# Substitutions in a minibinder against a Bacillota PTS system IIA subunit

The target was the PTS system IIA subunit from Bacillota.

Target sequence: MTDRSKMSLEEISFQIILYAGNARSFSMEGIALAREKKFEEARKKIEDAESAFVEAHHFQTELLQTEANGEPITPSVLLVHAQDHLMTSMTVKELAAEIIFLHESK

Starting minibinder sequence: NPDGLSRETKIRLLRRLIEAQEPVAEKQGPDATFRNARIEALKTVLAGVEAGDPEAEDEVLAVL

Predicted complex (target, then binder):
């Protein structure tokens, strides 16, 4: 069992991938619900997407704190992939909220 | 291994991600459309990597 008090770079990267991916899935499912005119359910999915993104961002903050404490971080392909997930999921989440609003305003 | 991940690490990450997604998809029910699509993509790539398919191994990062 991995020591939860100090996470490896691989584990932090995995957690970001997991939670950012969750945020993206919820965002897209919210759009799908809005297309069906199920706006209350769509807004709930965006709330779920925001909660998942907050979790992903928490792990990103852990990386920043490690680097700020003077421990150099050597990027890996997995870490770069995790950063891509974090930023793209944020963009998808924000655009999904706008798309849901547009569907509801028609 | 041009992405810097061993085959063993790829299998471990794929399995962990699938295991994290499946209970959530079941609780969501039929609205888990994009989550289920992600799970299926992960399972397809995992099966290929386990079978020794080098094309599947190259696709691991794309589905993570």
């Amino acid at each position: 069992m991995t020591d939860r008090s100090k996470m490896s770079l691989e584990e932090i990267s995995f957690q970001i991938i997991l939670y950012a991916g969750n945020a993206r899935s919820f965002s897209m499912e919210g759009i799908a619900l809005a297309r069906e005119k199920k706006f209350e359910e769509a807004r709930k999915k965006i709330e779920d997407a925001e909660s998942a993104f907050v979790e992903a961002h928490h792990f990103q903050t852990e990386l920043l704190q490690t680097e700020a404490n003077g421990e150099p971080i050597t990027p890996s392909v997995l870490l770069v992939h995790a950063q891509d997930h974090l930023m793209t999921s944020m963009t998808v989440k924000e655009l999904a909220a706008e798309i849901i609003f547009l569907h509801e305003s028609k | 291994n041009p992405d810097g991940l061993s085959r063993e690490t790829k299998i471990r990450l794929l399995r962990r991600l699938i295991e994290a997604q499946e209970p959530v998809a079941e609780k969501q029910g039929p609205d888990a459309t994009f989550r289920n699509a992600r799970i299926e993509a992960l399972k397809t790539v995992l099966a290929g990597v386990e079978a020794g398919d080098p094309e599947a191994e190259d696709e691991v990062l794309a589905v993570l």

Every structure and binding outcome described here was computationally predicted rather than measured.

## Round 1: p.Arg16Ile

Binder Arg16, in helix 1, formed a salt bridge with target Glu11 and lay against target Phe14. Its replacement by isoleucine was predicted to impair binding severely. No reliable binding mode emerged, probably because a short, uncharged side chain cannot pair with the glutamate.

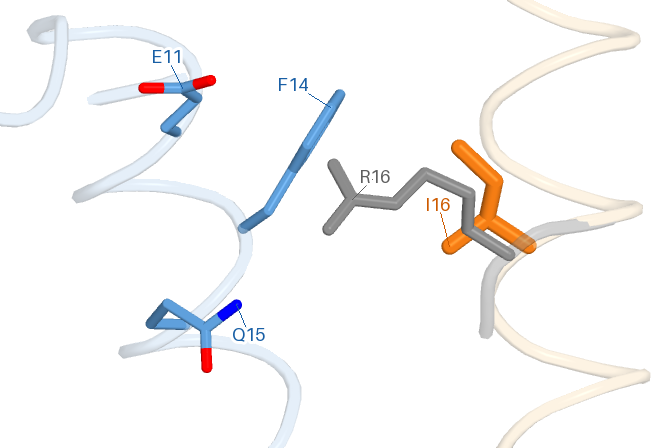
Binder p.Arg16Ile, with the old side chain in gray, the new one in orange, and target Glu11, Phe14 and Gln15 in blue. Throughout, dashed lines are the polar contacts of just the one model drawn; only those that persist from model to model count as bonds in the text.

## Round 2: p.Leu17Val, p.Ala32Trp and p.Arg35Tyr

Binder Leu17 (helix 1) rested on target Phe14 and Leu18, and binder Ala32 (loop) grazed target Glu29. Binder Arg35 (helix 2) hydrogen-bonded to target Asn22 and, through its backbone, to target Glu29. With all three replaced, predicted binding was greatly reduced. The variant could not be placed with confidence, leaving the responsible substitution unknown.

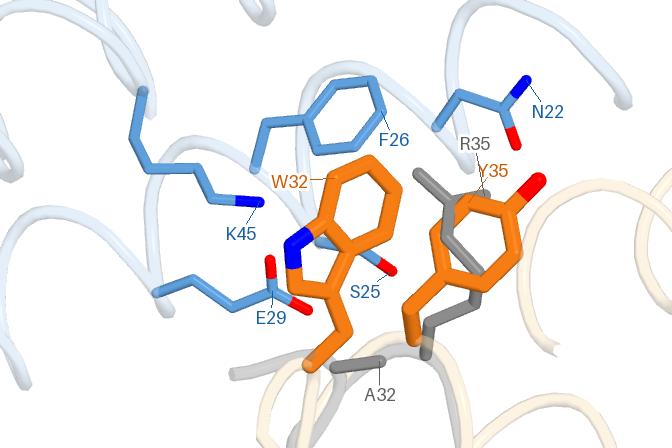
Binder p.Arg35Tyr and p.Ala32Trp with target Asn22, Phe26 and Glu29.

## Round 3: p.Arg38Tyr

Binder Arg38, in helix 2, lay over target Gly21. Tyrosine left predicted binding essentially unchanged, and the parent was kept. The ring only brushed target Ser25, against which binder Arg35 now packed, possibly offsetting the lost contact.

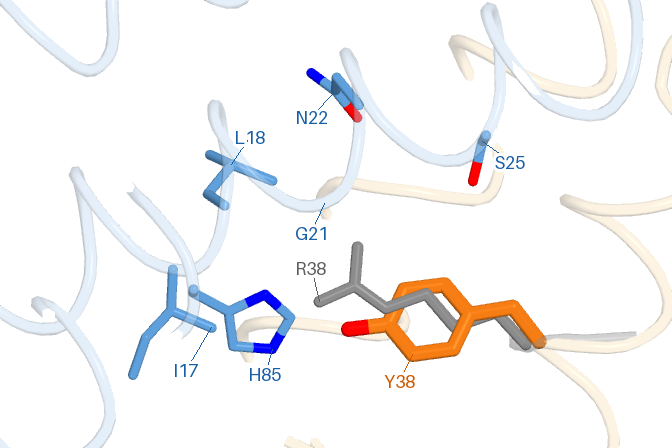
Binder p.Arg38Tyr with target Ile17, Gly21 and Ser25.

## Round 4: p.Asp3Ser, p.Arg16Leu and p.Gln21Asn

Binder Asp3 (loop) made marginal contact with target Val77, binder Arg16 engaged target Glu11 and Phe14, and binder Gln21 (helix 1) hydrogen-bonded to target Asn22. The combination was predicted to destabilize the complex strongly. It gave no dependable structure; loss of the salt bridge, as in round 1, was a plausible contributor.

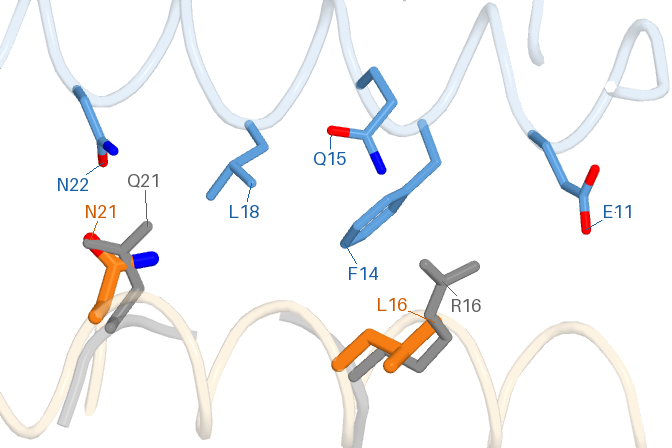
Binder p.Arg16Leu and p.Gln21Asn with target Glu11, Phe14 and Asn22.

## Round 5: p.Arg16Ala, p.Asp31Thr and p.Arg38Tyr

Binder Asp31 (loop) sat near the like-charged target Glu41, while binder Arg16 paired with target Glu11 and binder Arg38 covered target Gly21. Predicted binding was sharply reduced. The binding mode was unresolved, but any relief of charge repulsion may have been outweighed by removal of the salt bridge.

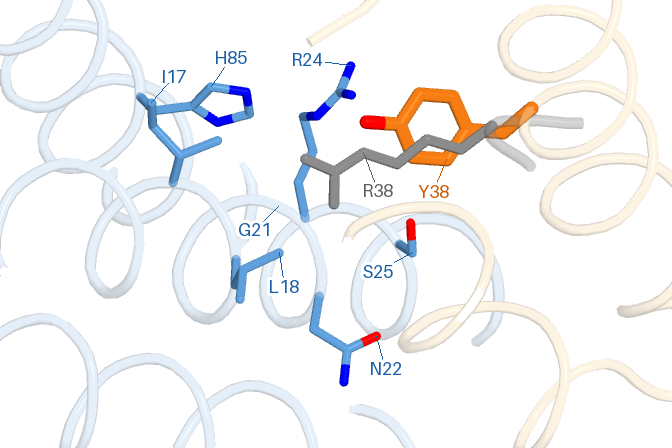
Binder p.Arg38Tyr with target Gly21, Arg24 and Ser25.

## Round 6: p.Arg35Ser

Binder Arg35 hydrogen-bonded to target Asn22, and its backbone to target Glu29. Serine was predicted to improve binding, and this variant became the parent.

Binder Ser35 kept the backbone bond and added a side-chain bond to target Glu29. Binder Gln21 gained packing against target Leu18, as did binder Val24 against target Phe26. Binder Gln28 switched its hydrogen bond from target Glu29 to target Lys45, and binder Leu13 left target Phe14. A small hydroxyl-bearing residue near the start of a helix suits a carboxylate partner and may have let the helices settle closer.

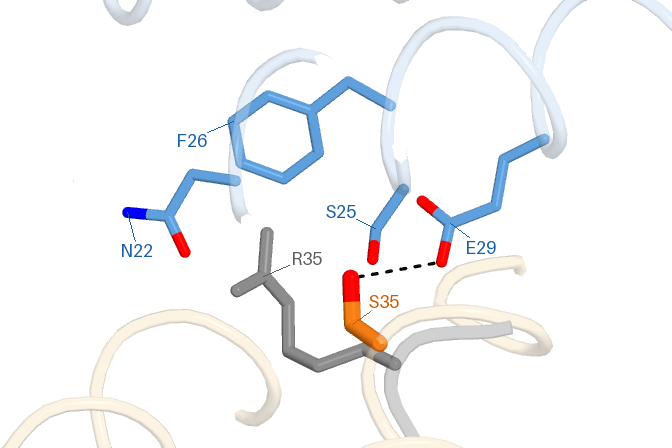
Binder p.Arg35Ser with target Asn22, Ser25, Phe26 and Glu29.

## Round 7: p.Leu17Tyr, p.Gln21Tyr and p.Leu64Ser

Binder Leu17 contacted target Phe14 and Leu18, binder Gln21 contacted target Leu18 and Asn22, and the backbone of the binder's terminal Leu64 bonded to target His85. These substitutions were predicted to impair binding and were dropped.

Binder Tyr17 exchanged target Leu18 for target Ile17, binder Tyr21 bonded to the backbone of target Ile17 and Leu18, and binder Ser64 made only faint contacts. Binder Arg38 moved its hydrogen bonding from the backbone of target Ile17 to target Gly21 and Ser25, suggesting that the bulky rings displaced it.

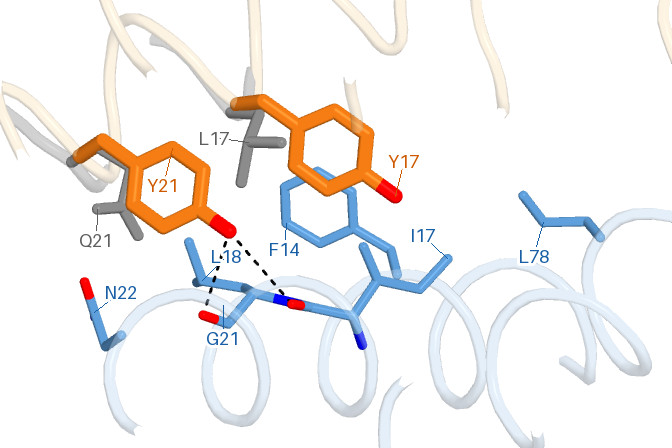
Binder p.Gln21Tyr and p.Leu17Tyr with target Phe14, Ile17, Leu18 and Asn22.

## Round 8: p.Leu17Met

Binder Leu17, lying against target Phe14 and Leu18, became methionine. Predicted binding was about the same, so the parent stayed. The flexible side chain also reached target Ile17, a gain perhaps balanced by loss of the bond between binder Leu64 and target His85.

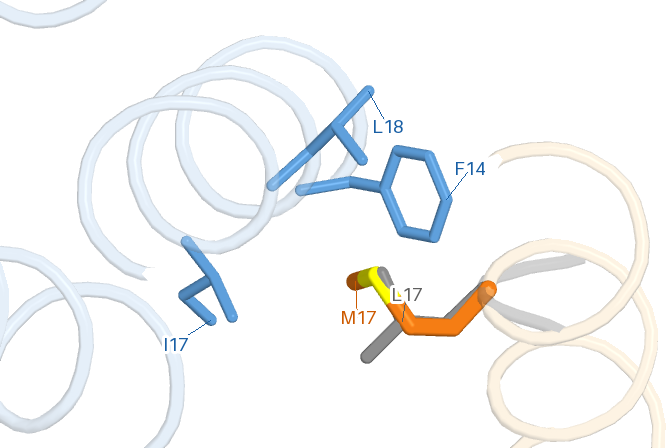
Binder p.Leu17Met with target Phe14, Ile17 and Leu18.

## Round 9: p.Asp31Thr, p.Phe34Trp and p.Ser35Ala

In the parent, binder Asp31 leaned on target Leu33, binder Phe34 (helix 2) covered target Ser25, Met28 and Glu29, and binder Ser35 bonded to target Glu29. The substitutions left predicted binding effectively unchanged and were not adopted.

Binder Thr31 added hydrogen bonds to target Lys45, binder Trp34 preserved the phenylalanine's contacts, and binder Ala35 kept only the backbone bond to target Glu29. Gains and losses may have cancelled.

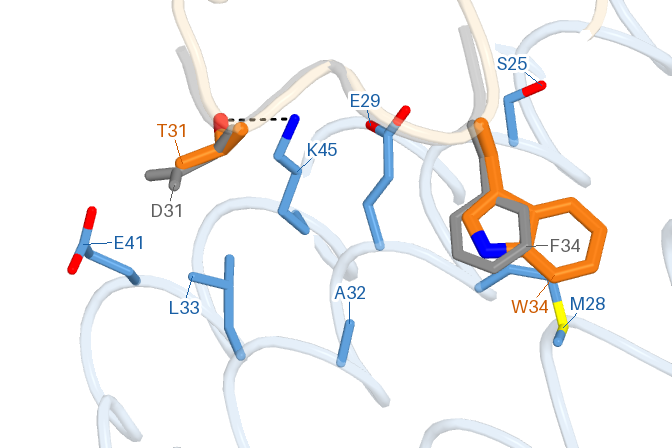
Binder p.Phe34Trp and p.Asp31Thr with target Met28, Glu29, Leu33 and Lys45.

## Round 10: p.Arg16Leu, p.Thr33Lys and p.Ser35Leu

Binder Arg16 paired with target Glu11, while binder Ser35 and the backbone of binder Thr33 (helix 2) bonded to target Glu29. Predicted binding was reduced.

Binder Leu16 retained only the packing against target Phe14, and binder Lys33 lost its backbone bond. Binder Leu35 reached target Ser25 and Phe26 but lacked the serine's hydroxyl. Binder Asp31 left target Leu33, and binder Arg38 lost its bond to target Ile17. The added nonpolar contact apparently could not make up for these losses.

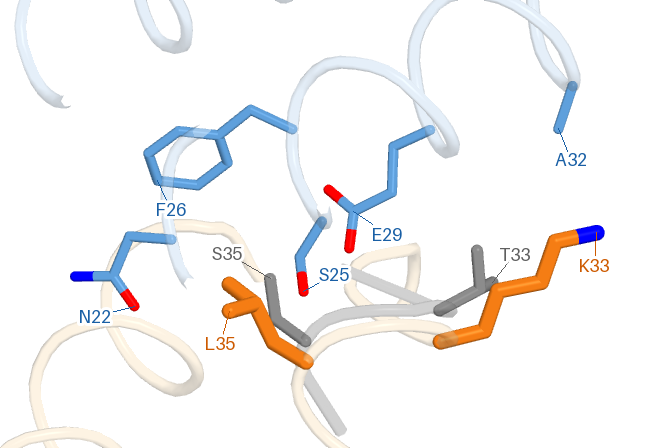
Binder p.Ser35Leu and p.Thr33Lys with target Ser25, Phe26 and Glu29.

## Round 11: p.Gln21Pro, p.Asp31Trp and p.Leu64His

Binder Gln21 engaged target Leu18 and Asn22, binder Asp31 touched target Leu33, and binder Leu64 bonded through its backbone to target His85. Replacing them was predicted to destabilize the complex severely. No trustworthy arrangement was found. Proline may have distorted helix 1, although its effect was not isolated.

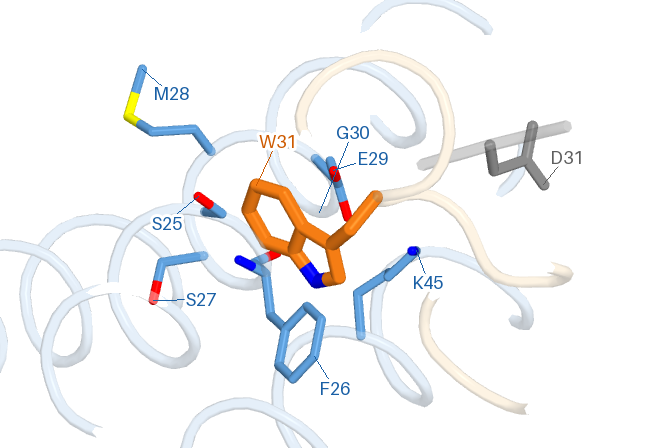
Binder p.Asp31Trp, overlaid on the parent's pose, with target Phe26, Glu29 and Lys45.

## Round 12: p.Ala20Leu, p.Gln21Tyr and p.Asp31Trp

Binder Ala20 (helix 1) and Gln21 both met target Leu18, the latter also bonding to target Asn22, and binder Asp31 met target Leu33. A large reduction in predicted binding followed. The binder's position was uncertain, so crowding by the three larger side chains remained a conjecture.

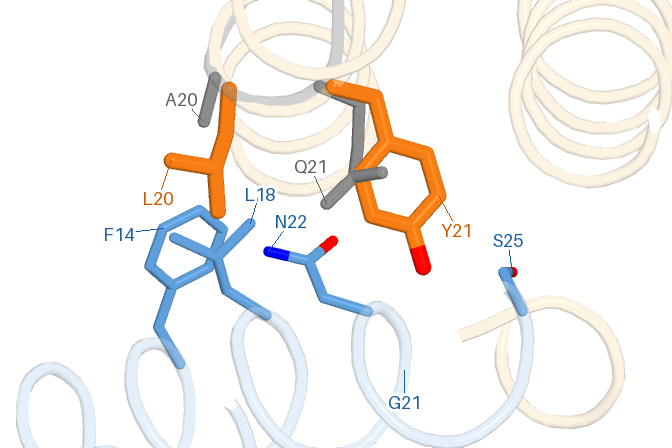
Binder p.Gln21Tyr and p.Ala20Leu, overlaid on the parent's pose, with target Phe14, Leu18 and Asn22.

## Round 13: p.Arg38Leu

Binder Arg38 covered target Gly21 and hydrogen-bonded to the backbone of target Ile17. Leucine was predicted to impair binding greatly, and no well-defined complex resulted. Since tyrosine had been tolerated in the starting design, this site may need length or hydrogen-bonding ability more than charge.

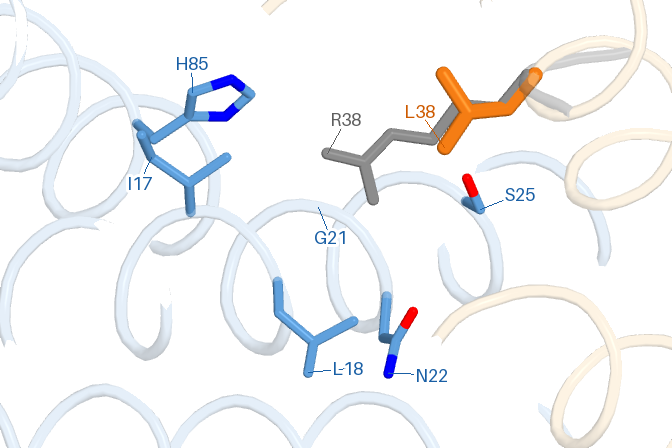
Binder p.Arg38Leu, overlaid on the parent's pose, with target Ile17, Gly21 and Ser25.

## Round 14: p.Leu17Met, p.Ala20Lys and p.Asp31Thr

Binder Leu17 contacted target Phe14 and Leu18, binder Ala20 contacted target Leu18, and binder Asp31 contacted target Leu33. Together the substitutions were predicted to stabilize the complex, and the variant became the parent.

Those contacts persisted, while binder Met17 added target Ile17, binder Lys20 added target Phe14, and binder Thr31 hydrogen-bonded to target Lys45. The long methionine and lysine chains probably covered the hydrophobic patch more fully. However, methionine alone had been neutral and the other two were never isolated, so the gain could be assigned only to the set.

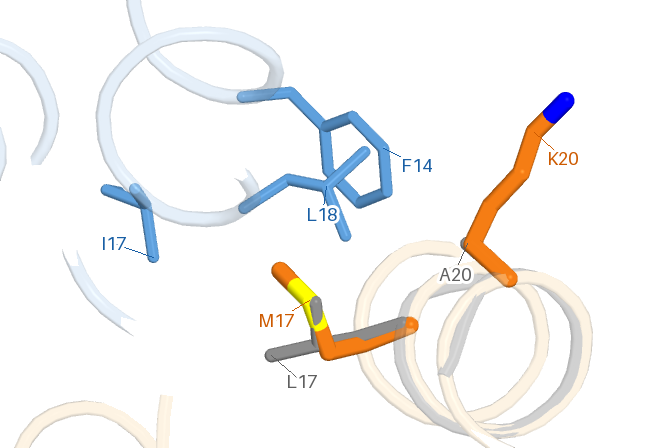
Binder p.Leu17Met and p.Ala20Lys with target Phe14, Ile17 and Leu18.

## Round 15: p.Asn1Pro

The binder's N-terminal Asn1 had no persistent target contact. With proline, predicted binding was practically unchanged, and the parent was retained. Proline made no lasting contact either, consistent with a position outside the interface.

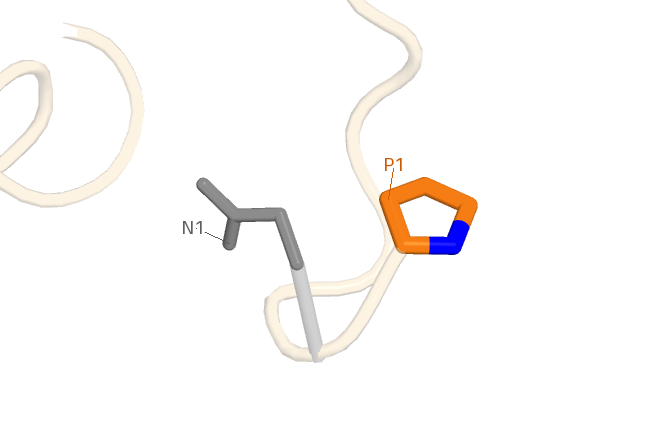
Binder p.Asn1Pro, with no target residue near enough to draw.

## Round 16: p.Arg16Leu, p.Met17Phe and p.Thr44Ala

Binder Arg16 engaged target Glu11 and Phe14, binder Met17 covered target Phe14, Ile17 and Leu18, and binder Thr44 (helix 2) had no regular target partner. The set was predicted to impair binding.

Binder Leu16 and Phe17 preserved the local packing, and binder Ala44 remained unengaged. The salt bridge disappeared, however, and binder Leu61 came off target Val77. The missing charge pair was again a likely contributor.

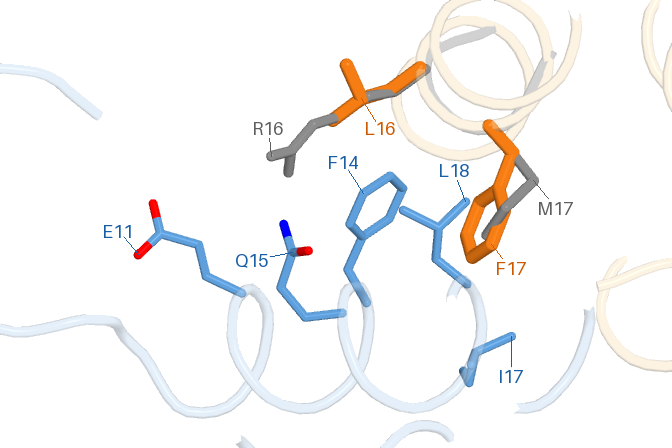
Binder p.Met17Phe and p.Arg16Leu with target Glu11, Phe14, Ile17 and Leu18.

## Round 17: p.Asp58Ala

Binder Asp58, in helix 3, made no sustained contact with the target. Alanine had no appreciable effect on predicted binding and was not kept. It too found no target partner, which probably explains the tolerance.

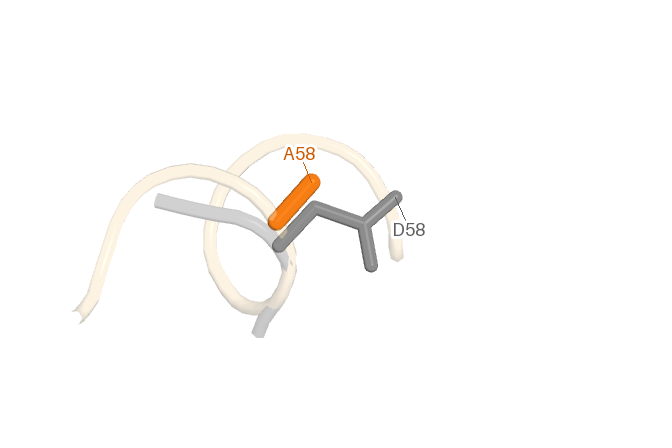
Binder p.Asp58Ala, with no target residue within drawing range.

## Round 18: p.Glu57Gln

Binder Glu57, also in helix 3, likewise lacked a stable target contact. Predicted binding remained similar with glutamine, and the parent stood. No steady contact appeared, suggesting that this charge mattered little to the interface.

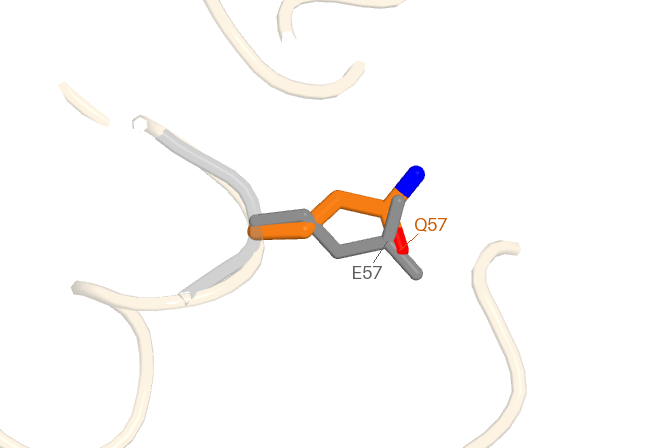
Binder p.Glu57Gln, with no target residue close enough to show.

## Round 19: p.Leu64Gln

In this parent, binder Leu64 only skimmed target Ile17, Leu78, His81 and His85. Glutamine was predicted to destabilize the complex and was discarded. Its backbone bonded to target His85, and binder Arg38 gained a bond to target Asn22, so the contacts did not explain the decline.

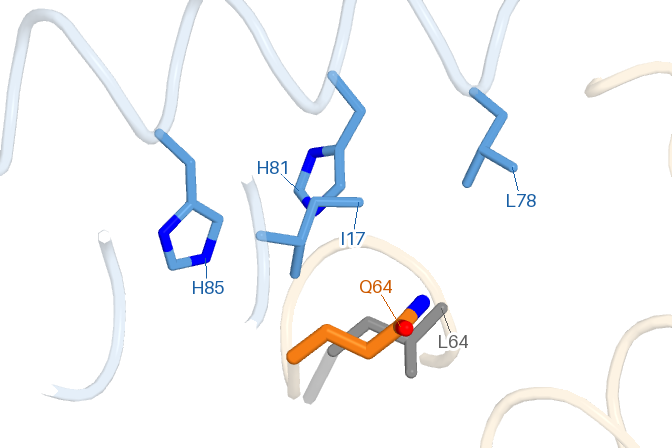
Binder p.Leu64Gln with target Ile17, Leu78, His81 and His85.

## The design with p.Leu17Met, p.Ala20Lys, p.Asp31Thr and p.Arg35Ser

The best design was that of round 14, which also carried the serine from round 6. Its predicted binding was greatly improved over the start, and its interface was modelled with confidence.

Final minibinder sequence: NPDGLSRETKIRLLRRMIEKQEPVAEKQGPTATFSNARIEALKTVLAGVEAGDPEAEDEVLAVL

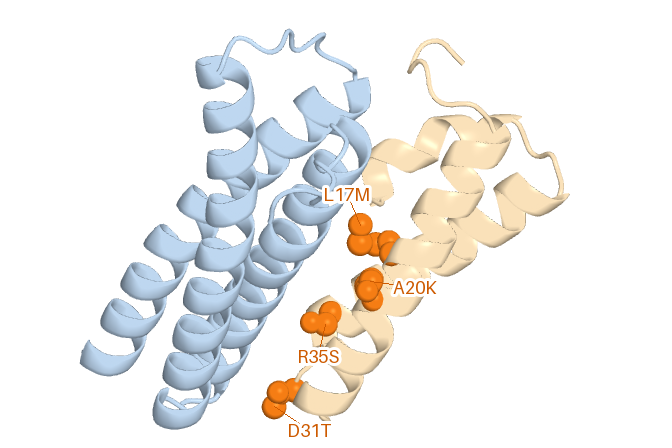
The final complex, with the target in pale blue, the binder in pale orange and the substituted side chains as orange spheres.

## What the predictions favored

Along helix 1, the predictions favored charge pairing beside hydrophobic coverage. Binder Arg12 and Arg16 paired with target Glu10 and Glu11, respectively, and every variant lacking binder Arg16 had reduced predicted binding. The long, flexible binder Met17 and Lys20 suited the patch formed by target Phe14, Ile17 and Leu18, while binder Gln21 offered an amide to target Asn22. Binder Val24 and Gln28 covered target Phe26, with the glutamine also bonding to target Lys45 and Asp48.

Around the start of helix 2, the favored design had small hydroxyl-bearing residues, with binder Thr31 meeting target Lys45 and binder Ser35 meeting target Glu29. That glutamate was also held by the backbone of binder residues 33 to 35. An aromatic ring at binder position 34 covered target Ser25 and Met28, and binder Arg38 reached across target Gly21 to the backbone of target Ile17. Further nonpolar contact came from binder Leu13 on target Leu78 and binder Leu61 on target Val77 and His81.

The predictions disfavored nonpolar replacements for binder Arg16, leucine at binder position 38 and glutamine at binder position 64. Combinations that replaced binder Gln21 or put tryptophan at binder position 31 or 32 also fared poorly, although those substitutions were never tested alone. Substitutions away from the interface, at binder positions 1, 57 and 58, offered no predicted benefit.